# Side-chain replacements in a minibinder against a DksA C4-type domain-containing protein

The target was a DksA C4-type domain-containing protein from Mycobacteriaceae.

Target sequence: MTVSGEDADIPGLTAGEKIRLRAAESDINAMSEVLNNGTATRDDVDGAFAHLRALDIDPHKHRNALHVPADAGVHASVIEAILRRIPNGWGRRLSVDVGWYPLVVATDAKLARLDTRYRVHQIKEKFGTLRYYCQAAGEDPDPELLDAMDVITDDAERASAITCERCGEPGILHRSRLARVKTLCVCCAEQLGFHAVLNDGQ

Starting binder sequence: SKEEAERKHEEQKLAVERFMYLLKEVEPEKRKQIKEAMEKGISLDPKEREEGKEAVREFIKEVESVRAIITLRNFLRLLQ

Co-folded model of the target and the binder:
Amino acid sequence: MTVSGEDADIPGLTAGEKIRLRAAESDINAMSEVLNNGTATRDDVDGAFAHLRALDIDPHKHRNALHVPADAGVHASVIEAILRRIPNGWGRRLSVDVGWYPLVVATDAKLARLDTRYRVHQIKEKFGTLRYYCQAAGEDPDPELLDAMDVITDDAERASAITCERCGEPGILHRSRLARVKTLCVCCAEQLGFHAVLNDGQ
Amino acid sequence: SKEEAERKHEEQKLAVERFMYLLKEVEPEKRKQIKEAMEKGISLDPKEREEGKEAVREFIKEVESVRAIITLRNFLRLLQ
């Protein structure tokens, strides 16, 4: 995929915020051209950051906005629905890469069959696996419901441990020189500068 | 040329300092990792540049504030 999140619209920005963001982006584009000419001065660099420094983004408003990933593709509407399950104040975004979107969507479908109104706290990568934190809707949920939900999210975590986060092909745990850990296939690991953790030490 | 690349590199280092100031709200350990990724992204080595840019794209998905997202996106925009 050649499109990154660089050009994705940021949900929930006001018209004024969008104008200020575009001005900041224009400054950076202009600085990129000056850098390419080799003629940038310290004043040029400082001036290019004026609009970025002045951005006044309301963190509470945008914390509740639905941050559907730009690379969601066919999953966009389902991911939006999943993000709506996250209560206000928790941050309505996925913190995983596109290779795990099918796993997230499948996990939601299984959970929704058990409890149509279940809530999501957070969906993120941690130590190379998918962490799907959720809860049943009721105040005193049936212990059997809770156990069934745990099986579903545990299965998702286990599946993610062998699924490349970036592309969805089979993967294993890798580490970067930046001390980051991810489950990746060989191709994505090479592209990202990651190295296998246990391939030599088994 | 080599001289042109080195001048561009020094100017890019100044820009990284400005981006890092805008990221002061990010947790110190993550901020350090982001700085290292940005430094790779302006490396004279093309392979390191691509590794750094990809790491920054990953950090965009990890940071919690819209201000940090905007800052990291504009770093990548500078390198276009």

All structures and effects on binding described here were predicted by computation, and none was measured in an experiment.

## 1. Mutant p.Arg77Thr

Arg77, in the binder's fourth helix, formed salt bridges with target Asp7 and Glu25 and lay against Glu25, Ile28 and Asn29. Its replacement by threonine was predicted to be strongly deleterious, so the starting design remained the running best. Thr77 reached only target Ile28. A short side chain that branches at its β-carbon may have fitted this helical site poorly, quite apart from the loss of charge.

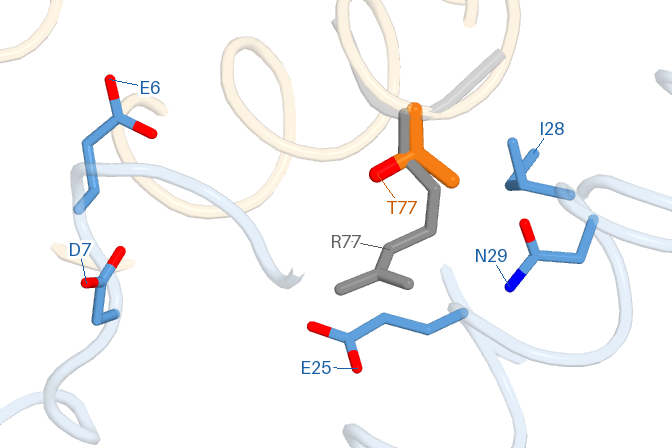
The p.Arg77Thr site, with the old side chain in gray, the new one in orange, and target Glu6, Asp7, Glu25, Ile28 and Asn29 in blue. These views use one predicted model apiece and draw its polar contacts as dashes; the description keeps to bonds found in a majority of the models.

## 2. Mutant p.Leu22Trp

In the binder's first helix, Leu22 rested on target Phe49, Leu52 and Arg53. Tryptophan here was predicted to be highly deleterious. The mutant could not be placed reliably on the target, so its contacts were unknown, but the indole ring was plausibly too large for the space that leucine had filled.

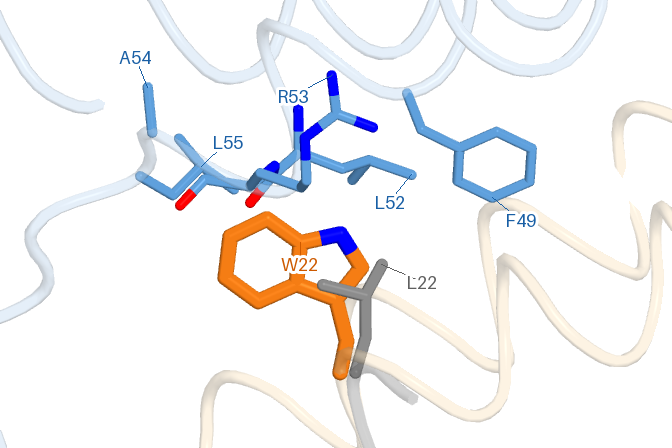
The p.Leu22Trp mutant laid onto the running best's pose, near target Phe49, Leu52 and Arg53.

## 3. Mutant p.Leu76Val

Valine replaced binder Leu76, a fourth-helix residue that touched only target Glu6. The predicted effect was severely deleterious, and no dependable binding arrangement emerged. So modest a contact hardly explained the result, although valine's lower preference for helices may have contributed.

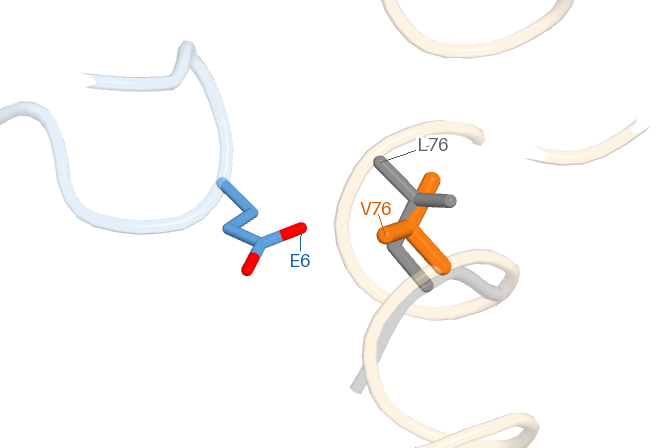
The p.Leu76Val replacement beside target Glu6.

## 4. Mutant p.Lys61Trp

Lys61, in the binder's third helix, paired with target Asp71 and Asp97 and hydrogen-bonded to Tyr101. The change to tryptophan was predicted to be strongly deleterious and left the geometry of the complex uncertain. A rigid, uncharged ring was probably a poor substitute for a flexible cation beside these acidic residues.

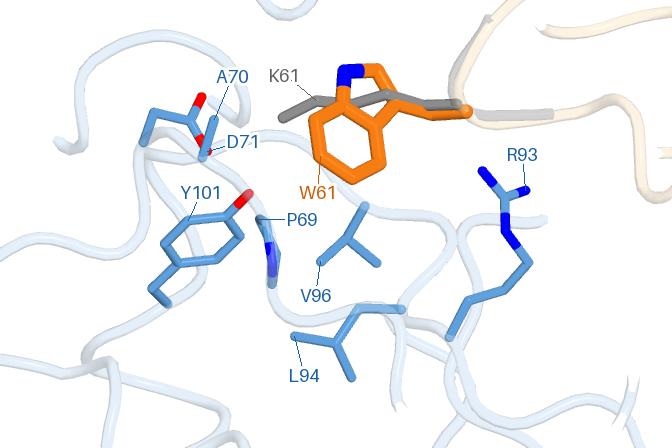
The p.Lys61Trp mutant superimposed on the running best's pose, with target Asp71, Arg93 and Tyr101 among its neighbours.

## 5. Mutant p.Leu78Ala

Near the end of the fourth helix, binder Leu78 nestled among target Ile28, Met31, Ser32 and Leu35, with a backbone hydrogen bond to Ser32. Trimming it to alanine had a large deleterious effect in the prediction, which yielded no trustworthy complex. A methyl group presumably could not cover this mostly nonpolar patch.

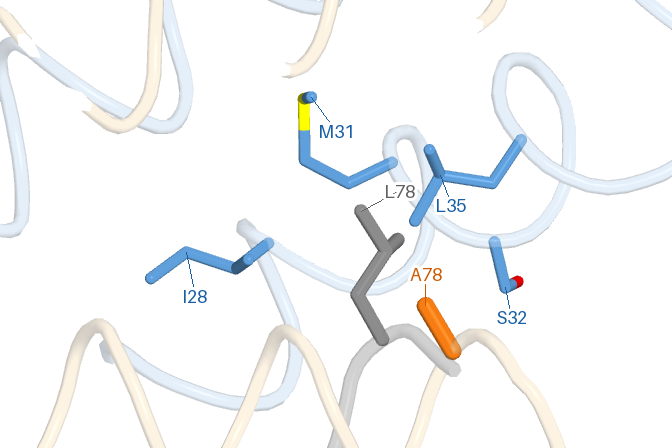
The p.Leu78Ala replacement facing target Ile28, Met31, Ser32 and Leu35.

## 6. Mutant p.Leu14Pro

Binder Leu14 contacted target Val45 from within the first helix. Proline was predicted to be highly deleterious, and the binder's position on the target became unclear. Because proline lacks the amide hydrogen needed for helical hydrogen bonding, it probably distorted the helix as well as removing leucine's contact.

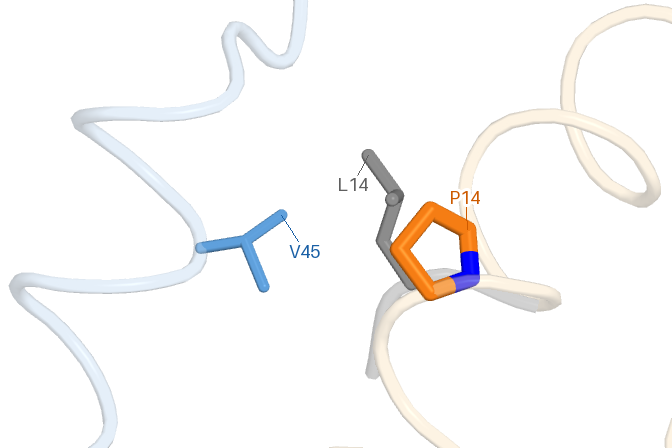
The p.Leu14Pro mutant overlaid on the running best's pose, next to target Val45.

## 7. Mutant p.Asn74Trp

Asn74, in the binder's fourth helix, sat against target Ile28 and Leu52. Introducing tryptophan was predicted to be severely deleterious. No reliable placement was obtained, but crowding was a reasonable explanation, since nonpolar neighbours suit an aromatic ring only when there is room for it.

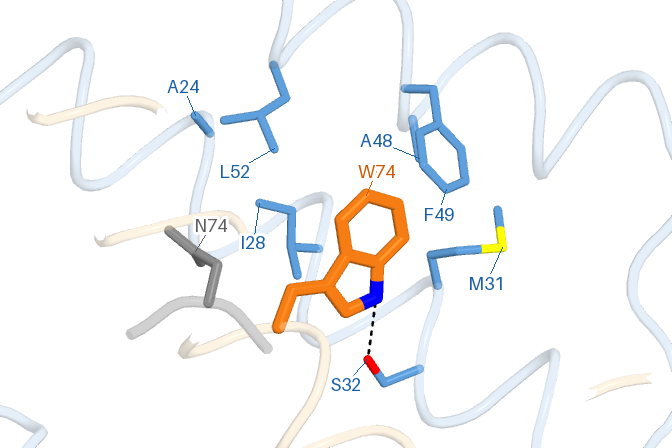
The p.Asn74Trp replacement amid target residues including Ile28, Met31, Phe49 and Leu52.

## 8. Mutant p.Lys40Leu

Lys40, in the binder's second helix, had no consistent contact with the target. Leucine was predicted to be strongly beneficial, and this mutant became the running best. Leu40 packed against target Arg177 and Leu178. Elsewhere, binder Glu51 gained a salt bridge to target Arg177 and binder Arg57 settled against target Glu6, while binder Glu58 left target Leu192. Leucine probably suited the nonpolar surface offered by Leu178 and the stem of Arg177, whose charge would tend to repel lysine.

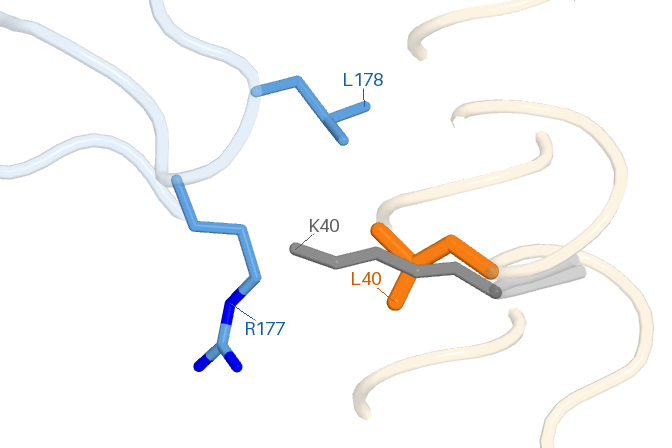
The p.Lys40Leu replacement beside target Arg177 and Leu178.

## 9. Mutant p.Leu40Gln

The binder's new Leu40, lying on target Arg177 and Leu178, was exchanged for glutamine. This was predicted to be deleterious. Gln40 only grazed those residues, and the contacts just gained by binder Glu51 and Arg57 disappeared. The comparison suggested that removing lysine's charge was insufficient and that nonpolar packing mattered too.

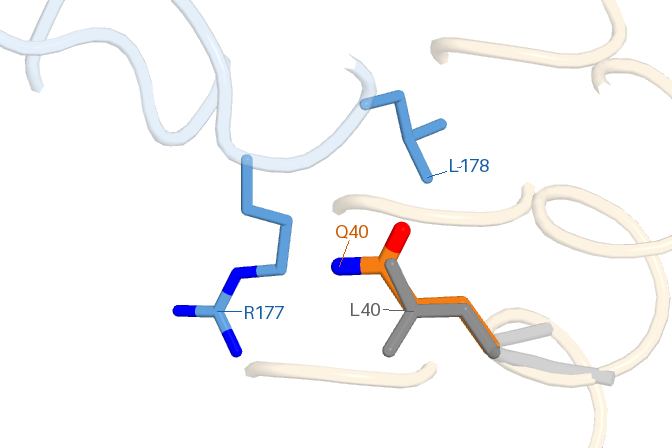
The p.Leu40Gln site with target Arg177 and Leu178.

## 10. Mutant p.Leu40Gly

Glycine at binder position 40 removed the side chain that had met target Arg177 and Leu178. The prediction was of a strongly deleterious change, with no well-defined complex. Glycine offered nothing to pack with, and its flexibility may also have loosened the second helix.

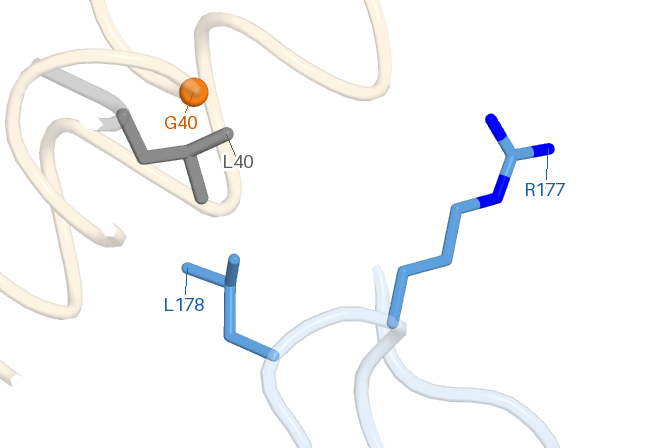
The p.Leu40Gly replacement opposite target Arg177 and Leu178.

## 11. Mutant p.Lys61Phe

In the running best, binder Lys61 made a salt bridge to target Asp97 and a backbone hydrogen bond to Ser95. Phenylalanine was predicted to be deleterious. Phe61 kept the backbone bond and leaned on target Ser95, but the salt bridge was gone and several other contacts shifted. As with tryptophan, an aromatic ring apparently could not make up for the lost charge pairing.

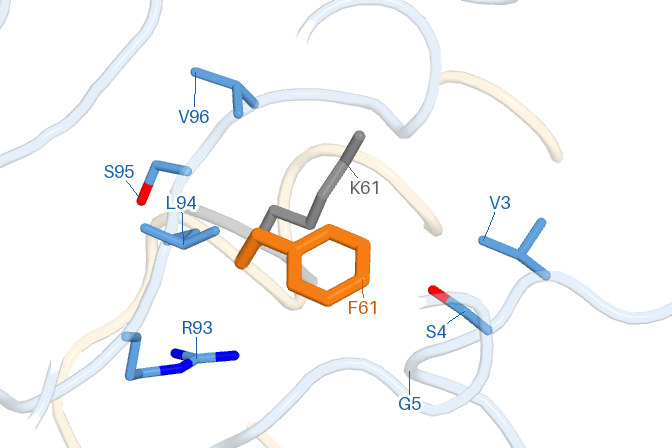
The p.Lys61Phe replacement near target Arg93, Leu94, Ser95 and Val96.

## 12. Mutant p.Glu11Leu

From the first helix, binder Glu11 touched target Leu35, Gly38 and Ala40 and hydrogen-bonded to the backbone of Ala40. Leucine was predicted to be beneficial and joined p.Lys40Leu in the running best. Leu11 gave up the hydrogen bond but packed against target Leu35, Ala40, Thr41, Arg42 and Val45. Covering this surface with a hydrocarbon side chain was probably more favorable than partly burying a carboxylate.

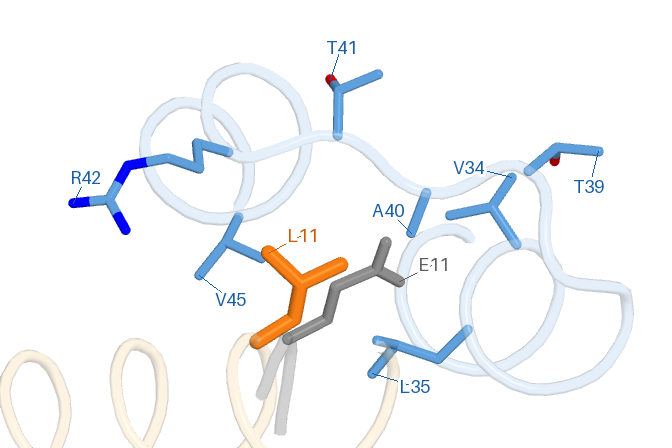
The p.Glu11Leu replacement among target Leu35, Ala40, Thr41, Arg42 and Val45.

## 13. Mutant p.Val66Ala

Binder Val66, early in the fourth helix, contacted target Ile57 and His62. Alanine was predicted to be neutral and was not carried forward. Ala66 reached the same residues, which suggested that valine's extra methyl groups added little.

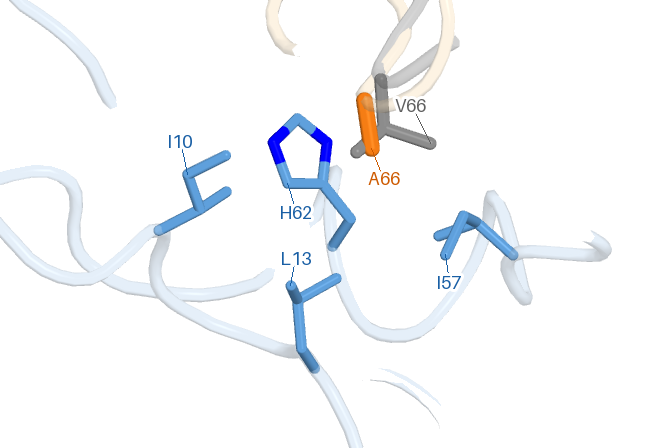
The p.Val66Ala site with target Ile10, Leu13, Ile57 and His62.

## 14. Mutant p.Glu51Arg

In the third helix, binder Glu51 formed a salt bridge with target Arg177 and touched Gly193. Reversing its charge with arginine was predicted to be neutral, leaving the running best unchanged. Arg51 bonded to the side chain and backbone of target Glu190 and lay against Leu192 and Gly193, while binder Leu40 lost its packing on target Arg177 and Leu178. Gains and losses may have cancelled.

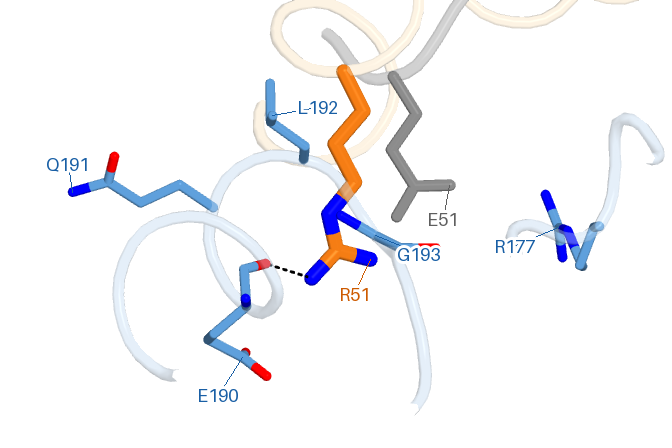
The p.Glu51Arg replacement near target Arg177, Glu190, Leu192 and Gly193.

## 15. Mutant p.Arg77Gln

Glutamine replaced binder Arg77, which still paired with target Asp7 and Glu25, packed along Glu25, Ile28 and Asn29, and now hydrogen-bonded to Asn29. The predicted effect was neutral, and arginine was retained. Gln77 lost the salt bridges but preserved the packing and the Asn29 bond, adding a hydrogen bond to the backbone of target Glu25. Positive charge therefore seemed dispensable here, at least in this background.

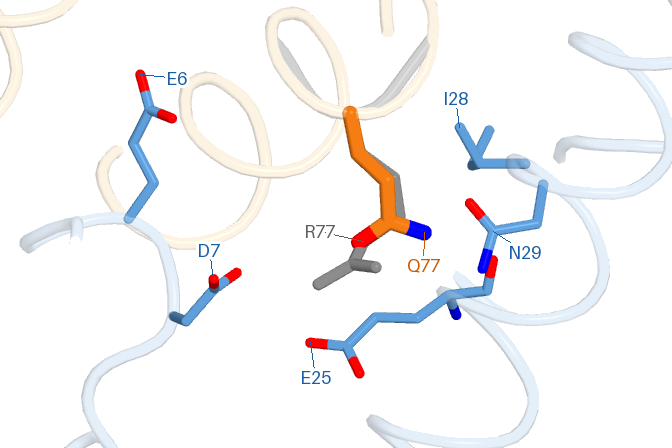
The p.Arg77Gln replacement beside target Asp7, Glu25, Ile28 and Asn29.

## 16. Mutant p.Ile70Val

Ile70, in the binder's fourth helix, fitted among target Ile10, Leu21, Leu55 and Ile57. Shortening it to valine was predicted to be deleterious. Val70 reached only target Leu21 and Leu55, and binder Arg67 lost its hydrogen bond to the backbone of target Leu52. The smaller residue probably left this hydrophobic pocket underfilled.

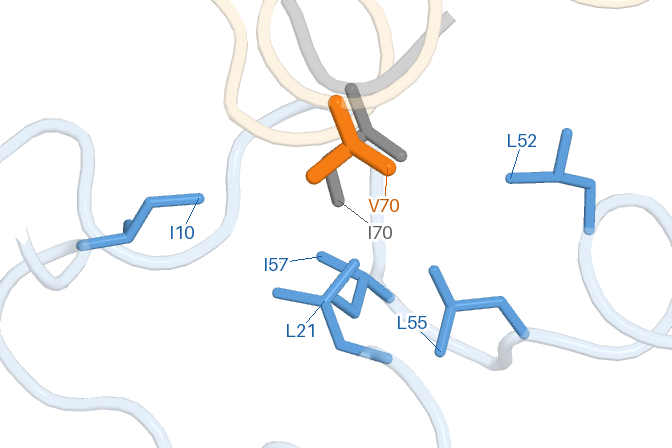
The p.Ile70Val site surrounded by target Ile10, Leu21, Leu52, Leu55 and Ile57.

## 17. Mutant p.Arg77Asn

Binder Arg77, in contact with target Asp7, Glu25, Ile28 and Asn29, was changed to asparagine. This replacement was predicted to be neutral and was not adopted. Asn77 merely brushed the target, although new contacts elsewhere, including a salt bridge from binder Glu64 to target Arg63, may have compensated. Lost contacts alone thus seemed unlikely to explain the threonine result, which may have reflected β-branching or the earlier background.

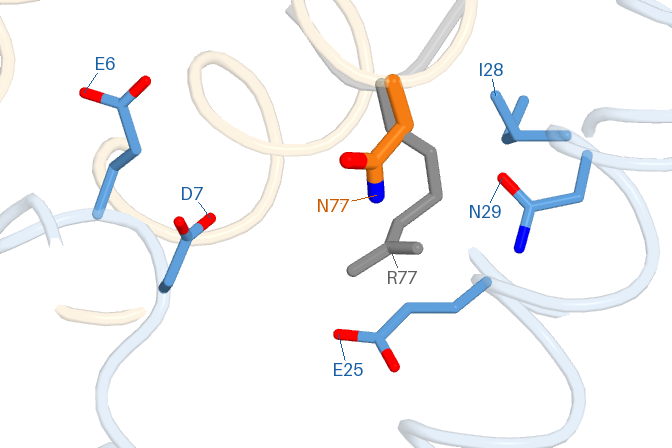
The p.Arg77Asn replacement facing target Asp7, Glu25, Ile28 and Asn29.

## 18. Mutant p.Asn74Leu

Leucine took the place of binder Asn74, next to target Ile28 and Leu52. It was predicted to be deleterious. Leu74 kept those neighbours and also reached target Glu25, so the contacts did not explain the outcome. Taken with the tryptophan mutant, it hinted that this site preferred a compact, polar residue.

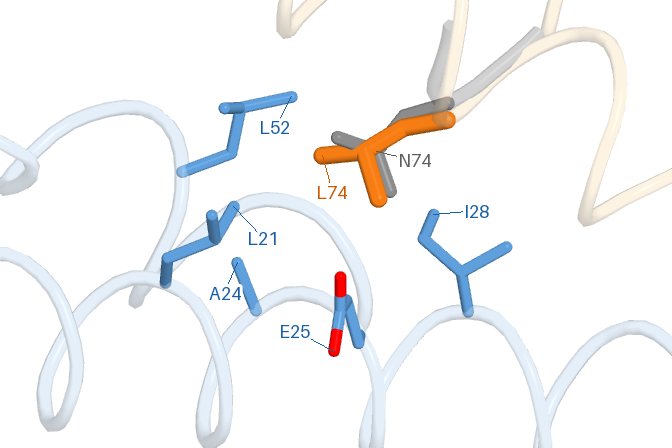
The p.Asn74Leu site with target Leu21, Ala24, Glu25, Ile28 and Leu52.

## The resulting design and what the target favors

The best design overall was p.Glu11Leu/p.Lys40Leu, a combination predicted to be strongly beneficial relative to the start, with a confidently modelled interface.

Final binder sequence: SKEEAERKHELQKLAVERFMYLLKEVEPEKRKQIKEAMELGISLDPKEREEGKEAVREFIKEVESVRAIITLRNFLRLLQ

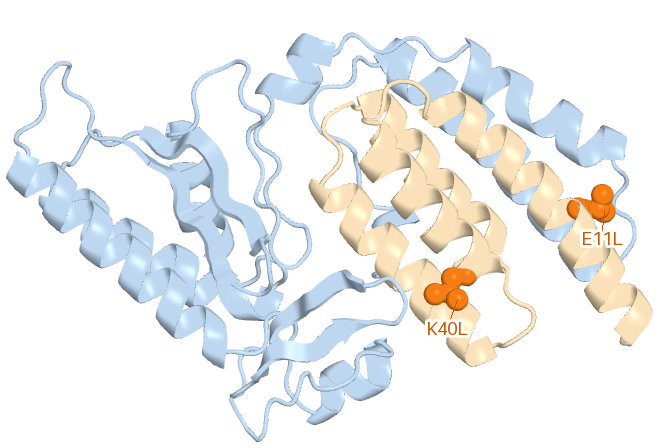
The whole final complex, with the target in pale blue, the binder in pale orange and the p.Glu11Leu/p.Lys40Leu side chains as orange spheres.

The predictions favored aliphatic side chains matched in size to the target's nonpolar patches. In the binder's first helix, these were Leu11 and Leu14 near target Val45, and Leu22 against target Leu52 and Arg53. The second helix placed Leu40 on target Arg177 and Leu178. The fourth supplied Ile70 to the pocket around target Leu21 and Leu55, and Leu78 to the patch around target Ile28 and Met31. Leucine was also preferred to valine at binder position 76.

Among the binder's polar positions, the predictions favored lysine at 61, near target Asp97, and a compact asparagine at 74. There was more latitude at 51, which accepted either charge, at 66, which accepted alanine, and at 77, where glutamine or asparagine could stand in for arginine.

The binder changes to avoid, according to the predictions, were large aromatic rings at 22, 61 and 74, leucine at 74, smaller side chains at 70 and 78, lysine, glutamine or glycine at 40, threonine at 77, and proline within the helix at 14.